Nanobody edits against an archaeal ArnR1-like protein

The nanobody covers a surface of helices and loops on the ArnR1-like winged helix-turn-helix domain-containing protein from Archaea, where hydrophobic side chains lie among charged ones. All structures and binding effects here are computed rather than measured, and may be mistaken.

Target sequence: MSLLHSNLSKEGVPPKMDFFLKNLRETLEAINKLIDNNINIVNTKRVRRCNDIKSSNRSKINFIWRSLKFLEEEGILELNGKTNPKTYKIKSKNRIDIDKFISEVER

Starting nanobody: EVQLVESGGGLVQPGRSLTLSCAASGFTFEYAVMGWYRQAPGKQRELVAAIAYVKTNYADSVKGRFTISRDNAKNSIYLQMNSLRPEDTALYYCAKIKRRLDSSGYLYAIDFWGQGTQVTVSS

Structure prediction before any mutation:
């Protein structure tokens, strides 16, 4: 998939920017906890558990999924084979500066 | 104020190499999507290469010959151009690529252009 392509519309209608960025921040916080513990594999379940999100909360789980897909398109995550559910390799060795990242995305 | 300053263009013989540089300021460089575009005489400006965090993408015409890279400590991107051909002759632009979210998904647009640096490949 080309870097210049976004296909979020093919998989669903994206939320408002503010709501999207709030959920993206929460997913990045989970990823940073994984990085702190030298864990370089992430999926929806690990993010949910890091953030104490119940498995019955379908809305939050959907936003986690969308956040992980966005981060893969940005190159922060890389698809880890053809797993179901999808898993991602975390490409950053250091904590992500969440405030700076969100600020750049908001522009 | 966003600034993009290209350098490294010049006149070279076919088969030779050049490295273009773009020094950036005025934004969080590490997380920005950056790219190189080119415009040949009489043609539209076209994407050559783009780089997000670490993910790269290339136009088919330059795959295997050109390499985009970034150095976050220097707030710079580079374009290593090997095996240059006369058809690579163009004005090369550094670009900051903006993310745009709408109802159809993410789209990429150009936020800022550099001034351009000329590359001429002449036999």
């Amino acid at each position: 998939m080309s870097l210049l392509h976004s296909n979020l519309s093919k998989e669903g209608v994206p939320p408002k920017m503010d709501f999207f960025l709030k959920n993206l921040r929460e997913t990045l916080e989970a990823i940073n906890k994984l990085i702190d513990n030298n864990i370089n594999i992430v999926n929806t379940k690990r993010v949910r558990r890091c953030n104490d999100i119940k498995s019955s909360n379908r809305s939050k789980i959907n936003f986690i999924w969308r956040s992980l897909k966005f981060l893969e398109e940005e190159g922060i995550l890389e698809l880890n084979g053809k797993t179901n559910p999808k898993t991602y390799k975390i490409k950053s060795k250091n904590r992500i500066d969440i405030d700076k990242f969100i600020s750049e995305v908001e522009r | 104020e966003v600034q993009l300053v290209e350098s490294g263009g010049g006149l070279v013989q076919p088969g030779r190499s050049l490295t273009l540089s773009c020094a950036a300021s005025g934004f969080t460089f590490e997380y920005a999507v950056m790219g190189w575009y080119r415009q040949a005489p009489g043609k539209q400006r076209e994407l050559v290469a783009a780089i997000a965090y670490v993910k790269t993408n290339y136009a088919d015409s330059v795959k295997g010959r050109f390499t985009i890279s970034r150095d976050n400590a220097k707030n710079s991107i580079y374009l290593q151009m090997n095996s240059l051909r006369p058809e690579d002759t163009a004005l090369y632009y550094c670009a900051k690529i903006k993310r745009r979210l709408d109802s159809s998904g993410y789209l990429y647009a150009i936020d800022f252009w550099g001034q351009g640096t000329q590359v001429t490949v002449s036999s």

Numbering is sequential along each chain, without an antibody scheme. Each step edits the parent sequence, meaning the best-ranked binder so far.

Step 1. Q: In CDR2, binder Ala52 rests against target Leu3 and Glu74. What does p.Ala52Asp do? A: It ranks worse, so alanine stays. The variant cannot be placed reliably on the target, but repulsion between aspartate and the acidic stretch around Glu74 is a plausible cause.

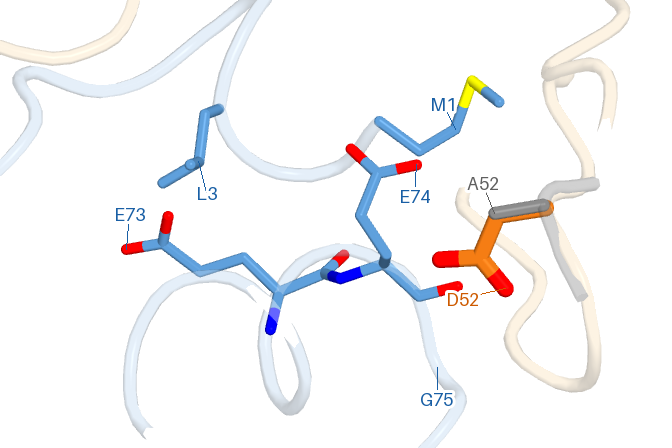
The p.Ala52Asp site, with the old side chain gray, the new one orange, and target residues including Leu3, Glu73 and Glu74 blue. The close-ups each come from a single predicted structure, whose polar contacts are dashed; only those that persist from model to model count as bonds in the text.

Step 2. Q: CDR3 residue Tyr108 touches target Leu3 and Leu4. How does p.Tyr108Leu fare? A: The ranking is about the same, and the parent sequence stands. Leucine keeps only the Leu4 contact, while some packing changes elsewhere. A smaller hydrophobic group may suffice here.

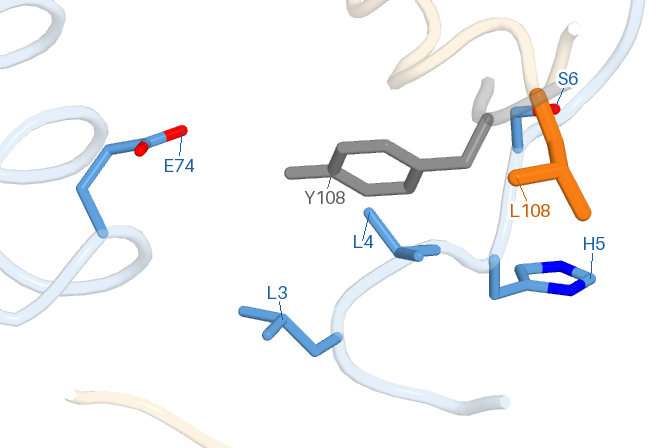
The edit p.Tyr108Leu beside target Leu3, Leu4 and Glu74.

Step 3. Q: Val54 in CDR2 only grazes target Gly75 and Lys91. What follows from p.Val54Met? A: It is predicted to boost binding and enters the parent sequence. In a shifted pose, methionine packs against both residues, and its backbone hydrogen-bonds to that of target Glu74. The longer, flexible side chain probably spans a gap that valine leaves open.

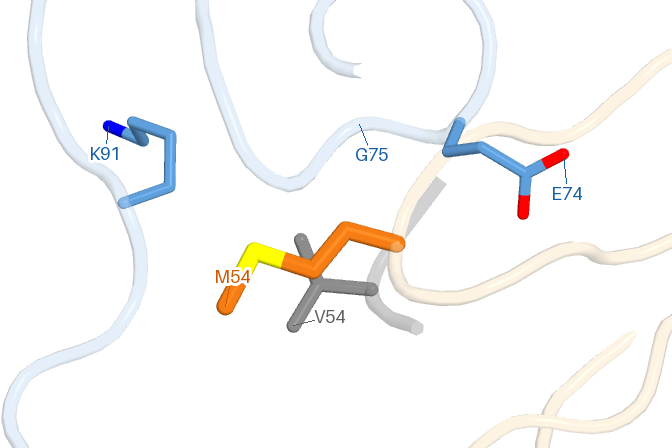
Target Glu74, Gly75 and Lys91 around p.Val54Met.

Step 4. Q: In CDR1, Thr28 contacts target Lys100 and Glu104, hydrogen-bonding to the latter through its backbone. Where does p.Thr28Lys rank? A: Worse than the parent sequence, so it is dropped. Lysine retains the Lys100 contact but loses Glu104. Placing a positive charge beside Lys100 may add to the cost.

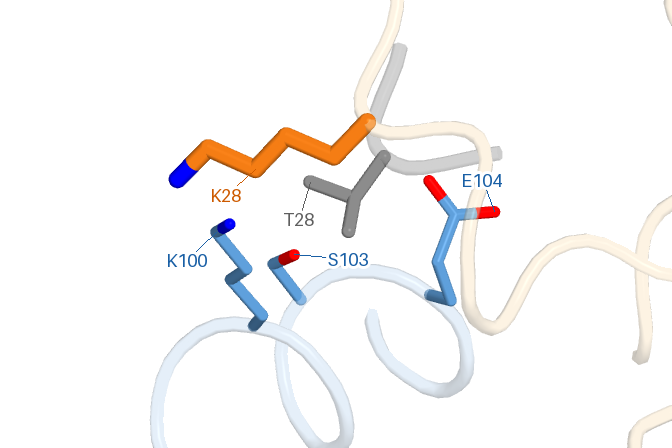
The edit p.Thr28Lys with target Lys100, Ser103 and Glu104.

Step 5. Q: Tyr58 of CDR2 brushes target Leu3. What is the effect of p.Tyr58Met? A: Predicted binding hardly changes, and tyrosine remains. The pose moves, and methionine finds no lasting contact, suggesting a peripheral position.

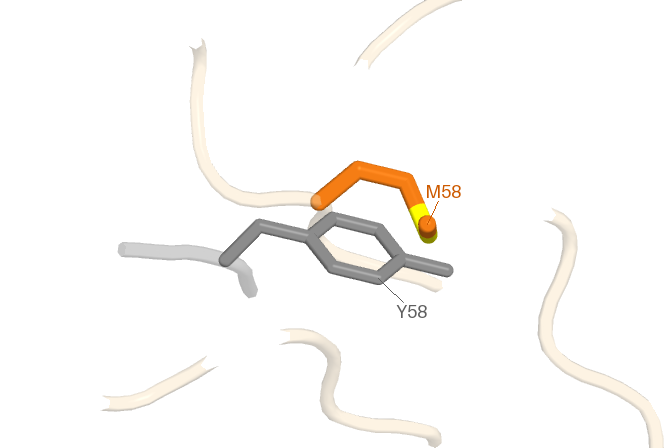
The p.Tyr58Met site, with no target residue near enough to draw.

Step 6. Q: CDR3 residue Lys96 forms a salt bridge with target Glu104 but also lies near the positive target Arg107. What happens with p.Lys96Pro? A: This edit is predicted to diminish binding and is set aside. Proline makes no consistent contact, and the pose shifts. Losing the bridge probably outweighs any relief from repulsion, although proline could also distort the base of the loop.

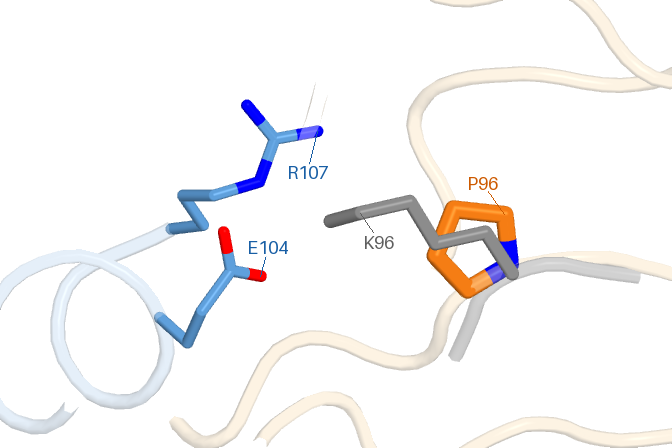
Target Glu104 and Arg107 beside p.Lys96Pro.

Step 7. Q: Ala59 in CDR2 makes marginal contact with target Leu3. How does p.Ala59Ser compare? A: It ranks about level and is not adopted. Serine grazes target Met1 instead, and binder framework residue Leu47 likewise switches from Leu3 to Met1, apparently an even trade.

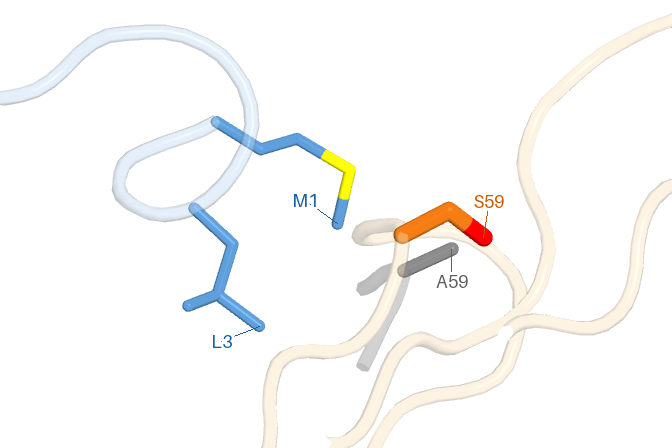
The edit p.Ala59Ser near target Met1 and Leu3.

Step 8. Q: From CDR2, Lys55 makes a salt bridge to target Glu72 and leans on Glu73. What does p.Lys55Tyr bring? A: The variant ranks worse, and lysine stays. No dependable pose emerges, so the new contacts are unknown. Presumably a neutral ring cannot replace a positive charge against these glutamates.

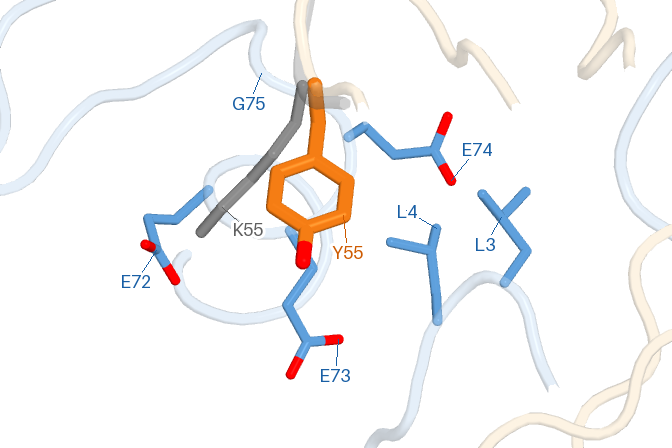
The p.Lys55Tyr site with target Glu72, Glu73 and Glu74.

Step 9. Q: Tyr106 in CDR3 sits against target Leu8, Phe20 and Phe70. What comes of p.Tyr106Phe? A: It ranks better and is carried forward. Phenylalanine keeps Phe20 and Phe70 but leaves Leu8, and the shifted pose brings binder Ala32 against target Glu104. This hydrophobic patch likely prefers a ring without a hydroxyl, which is costly to remove from water.

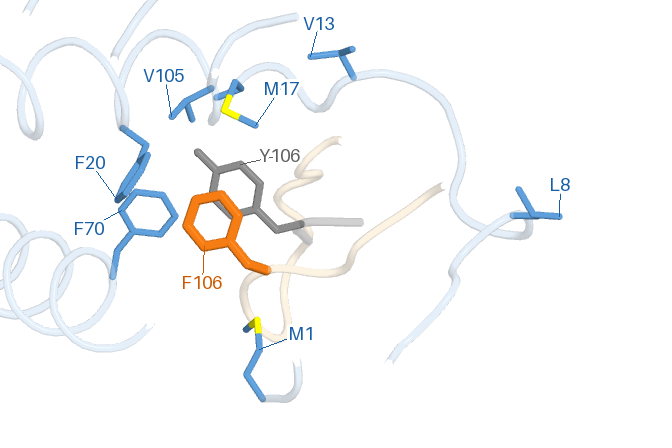
The edit p.Tyr106Phe among target Leu8, Met17, Phe20 and Phe70.

Step 10. Q: CDR1 residue Tyr31 touches target Ile96, Asp97, Lys100, Phe101 and Glu104, and hydrogen-bonds to the Asp97 backbone. How does p.Tyr31Glu fare? A: It ranks far worse and is discarded. Only the Lys100 and Glu104 contacts survive. The pose shifts, and a new salt bridge from binder Glu30 to target Lys100 does not compensate. Glutamate seems unable to supply the ring's broad packing.

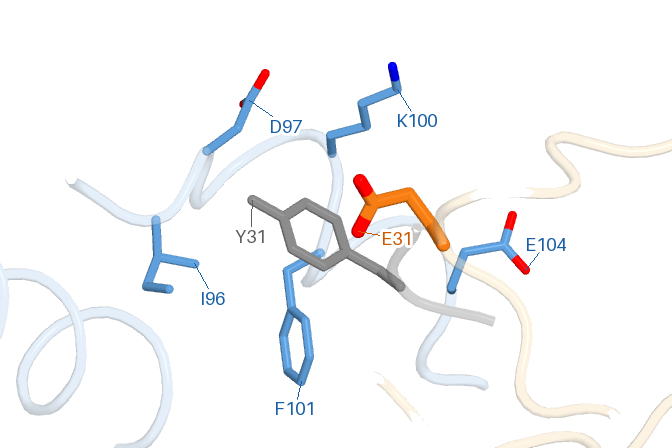
Target Ile96, Asp97, Lys100, Phe101 and Glu104 around p.Tyr31Glu.

Step 11. Q: Binder Tyr31 still occupies that site beside target Ile96 and Phe101. What about p.Tyr31Ile? A: It is predicted to diminish binding greatly, so tyrosine remains. The pose is too uncertain to assign contacts, but the result suggests that hydrophobicity alone is insufficient here.

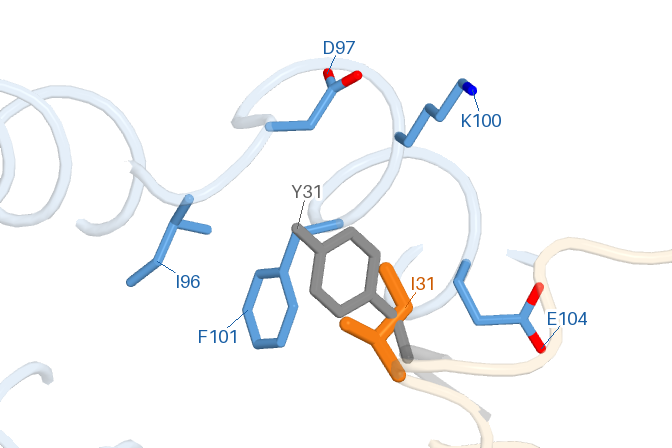
The p.Tyr31Ile variant laid onto the parent sequence's pose, beside target Ile96, Asp97, Lys100, Phe101 and Glu104.

Step 12. Q: Ile97 in CDR3 has no stable contact with the target. Where does p.Ile97Phe rank? A: Far better, and it joins the parent sequence. Phenylalanine also lacks a stable contact. Elsewhere, binder Thr28 gains a backbone hydrogen bond to target Glu104, while binder Tyr108 loses target Met1. These contacts do not explain so large a gain; the ring might help support the loop's shape.

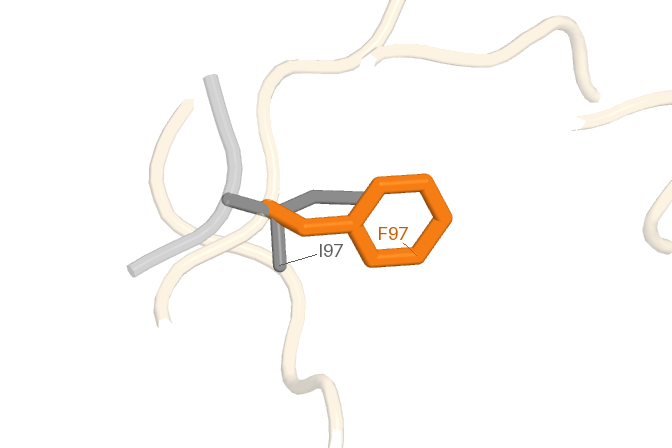
The p.Ile97Phe site, with no target residue within drawing range.

Step 13. Q: At this stage, CDR3 residue Ser104 has no regular partner on the target. What does p.Ser104Asp do? A: It leaves the ranking essentially unchanged, and serine is kept. Aspartate finds no partner either, so its charge probably faces solvent.

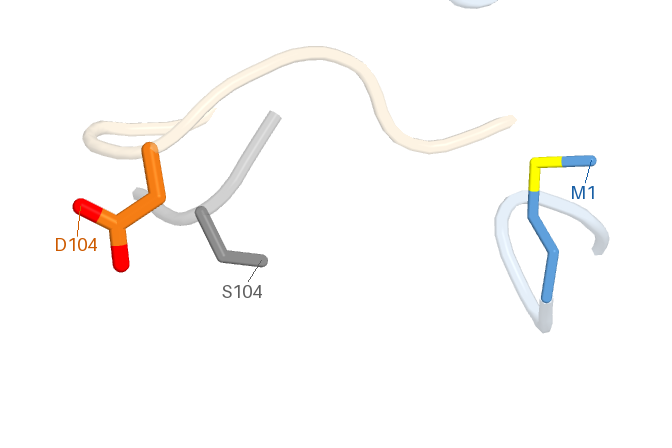
The edit p.Ser104Asp with target Met1.

Step 14. Q: Ala52 in CDR2 now rests on target Glu74 alone. What follows from p.Ala52Asn? A: Predicted binding is similar, so alanine stays. Asparagine hydrogen-bonds to the backbone of target Glu73 and Glu74, but losses elsewhere, including binder Met54's bond to Glu74, may offset this. Since asparagine resembles aspartate in size, charge is the likelier problem in step 1.

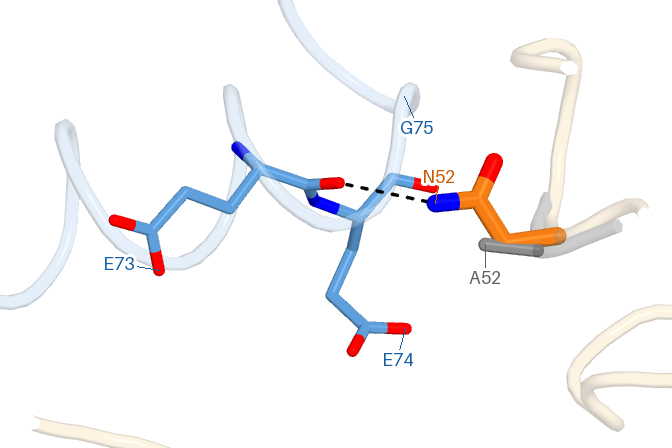
Target Glu73, Glu74 and Gly75 beside p.Ala52Asn.

Step 15. Q: CDR2 residue Lys55 now pairs with the charge of target Glu72, touches Glu74 and hydrogen-bonds to both backbones. How does p.Lys55Arg compare? A: The two rank about equally, and the parent sequence is retained. Arginine preserves these interactions and adds contact with target Glu73. Together with step 8, this points to positive charge as the useful feature.

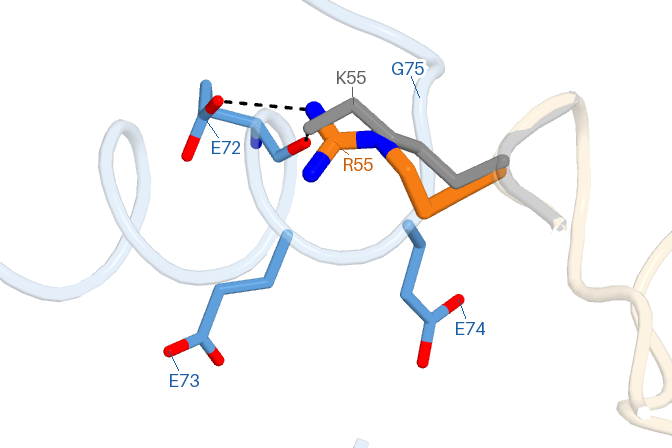
The edit p.Lys55Arg alongside target Glu72, Glu73, Glu74 and Gly75.

Step 16. Q: Asp102 of CDR3 makes no persistent target contact. What is the effect of p.Asp102Ile? A: It is predicted to boost binding and is adopted. Isoleucine lies against target Glu11, while binder Ser103 gains hydrogen bonds to Glu11 and the target Gly12 backbone. Removing a negative charge may let the loop approach that glutamate.

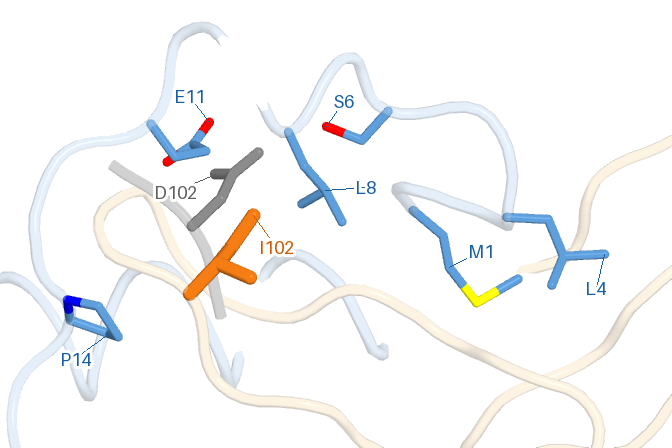
The p.Asp102Ile site with target Leu8, Glu11 and Pro14.

Step 17. Q: In CDR1, Tyr31 retains its packing on target Ile96, Asp97, Lys100, Phe101 and Glu104, plus its bond to the Asp97 backbone. What happens with p.Tyr31Leu? A: The variant ranks far worse and is rejected. Leucine loses Ile96, Asp97 and the hydrogen bond, and binder Thr28, Ala32 and Tyr53 lose interactions too. Like glutamate and isoleucine, it probably lacks the reach of tyrosine's ring and hydroxyl.

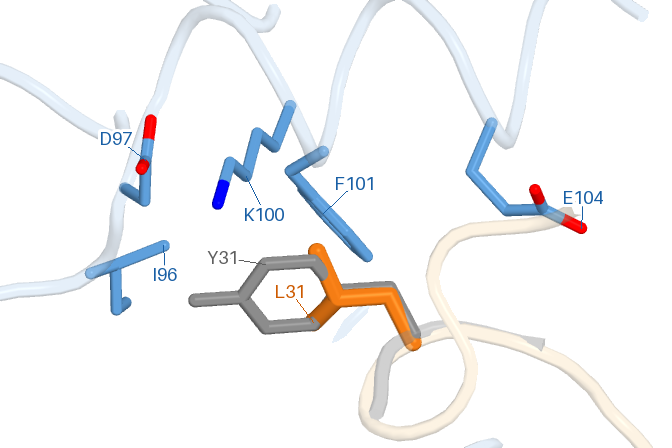
The edit p.Tyr31Leu amid target Ile96, Asp97, Lys100, Phe101 and Glu104.

The best design combines p.Val54Met, p.Ile97Phe, p.Asp102Ile and p.Tyr106Phe. It ranks far better than the start, and its interface is predicted with confidence.

Final nanobody: EVQLVESGGGLVQPGRSLTLSCAASGFTFEYAVMGWYRQAPGKQRELVAAIAYMKTNYADSVKGRFTISRDNAKNSIYLQMNSLRPEDTALYYCAKFKRRLISSGFLYAIDFWGQGTQVTVSS

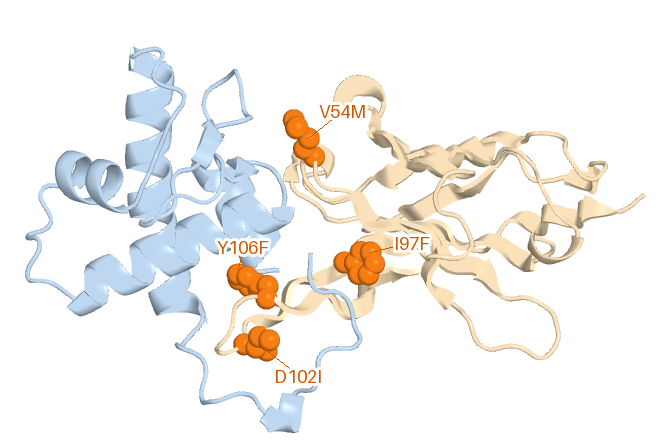
The whole final complex, with the target pale blue, the binder pale orange and side chains that differ from the start as orange spheres.

Against this target, the predictions favor tyrosine at binder position 31, packing beside target Phe101 and reaching the backbone of target Asp97. They favor positive side chains facing target glutamates: lysine or arginine at 55 for Glu72, and lysine at 96 for Glu104. Hydrophobic choices are methionine at 54, isoleucine at 102 and phenylalanine at 106, the last against target Phe20 and Phe70. Phenylalanine is also strongly preferred to isoleucine at 97 and touches target Leu3 in the final model, though the cause of its benefit is uncertain. Binder Tyr53, Arg99 and Leu101 line the interface too, but remain untested.

The changes to avoid in the binder are glutamate or aliphatic replacements at 31, negative charge at 52, lysine at 28, and edits that remove the salt bridges at 55 or 96.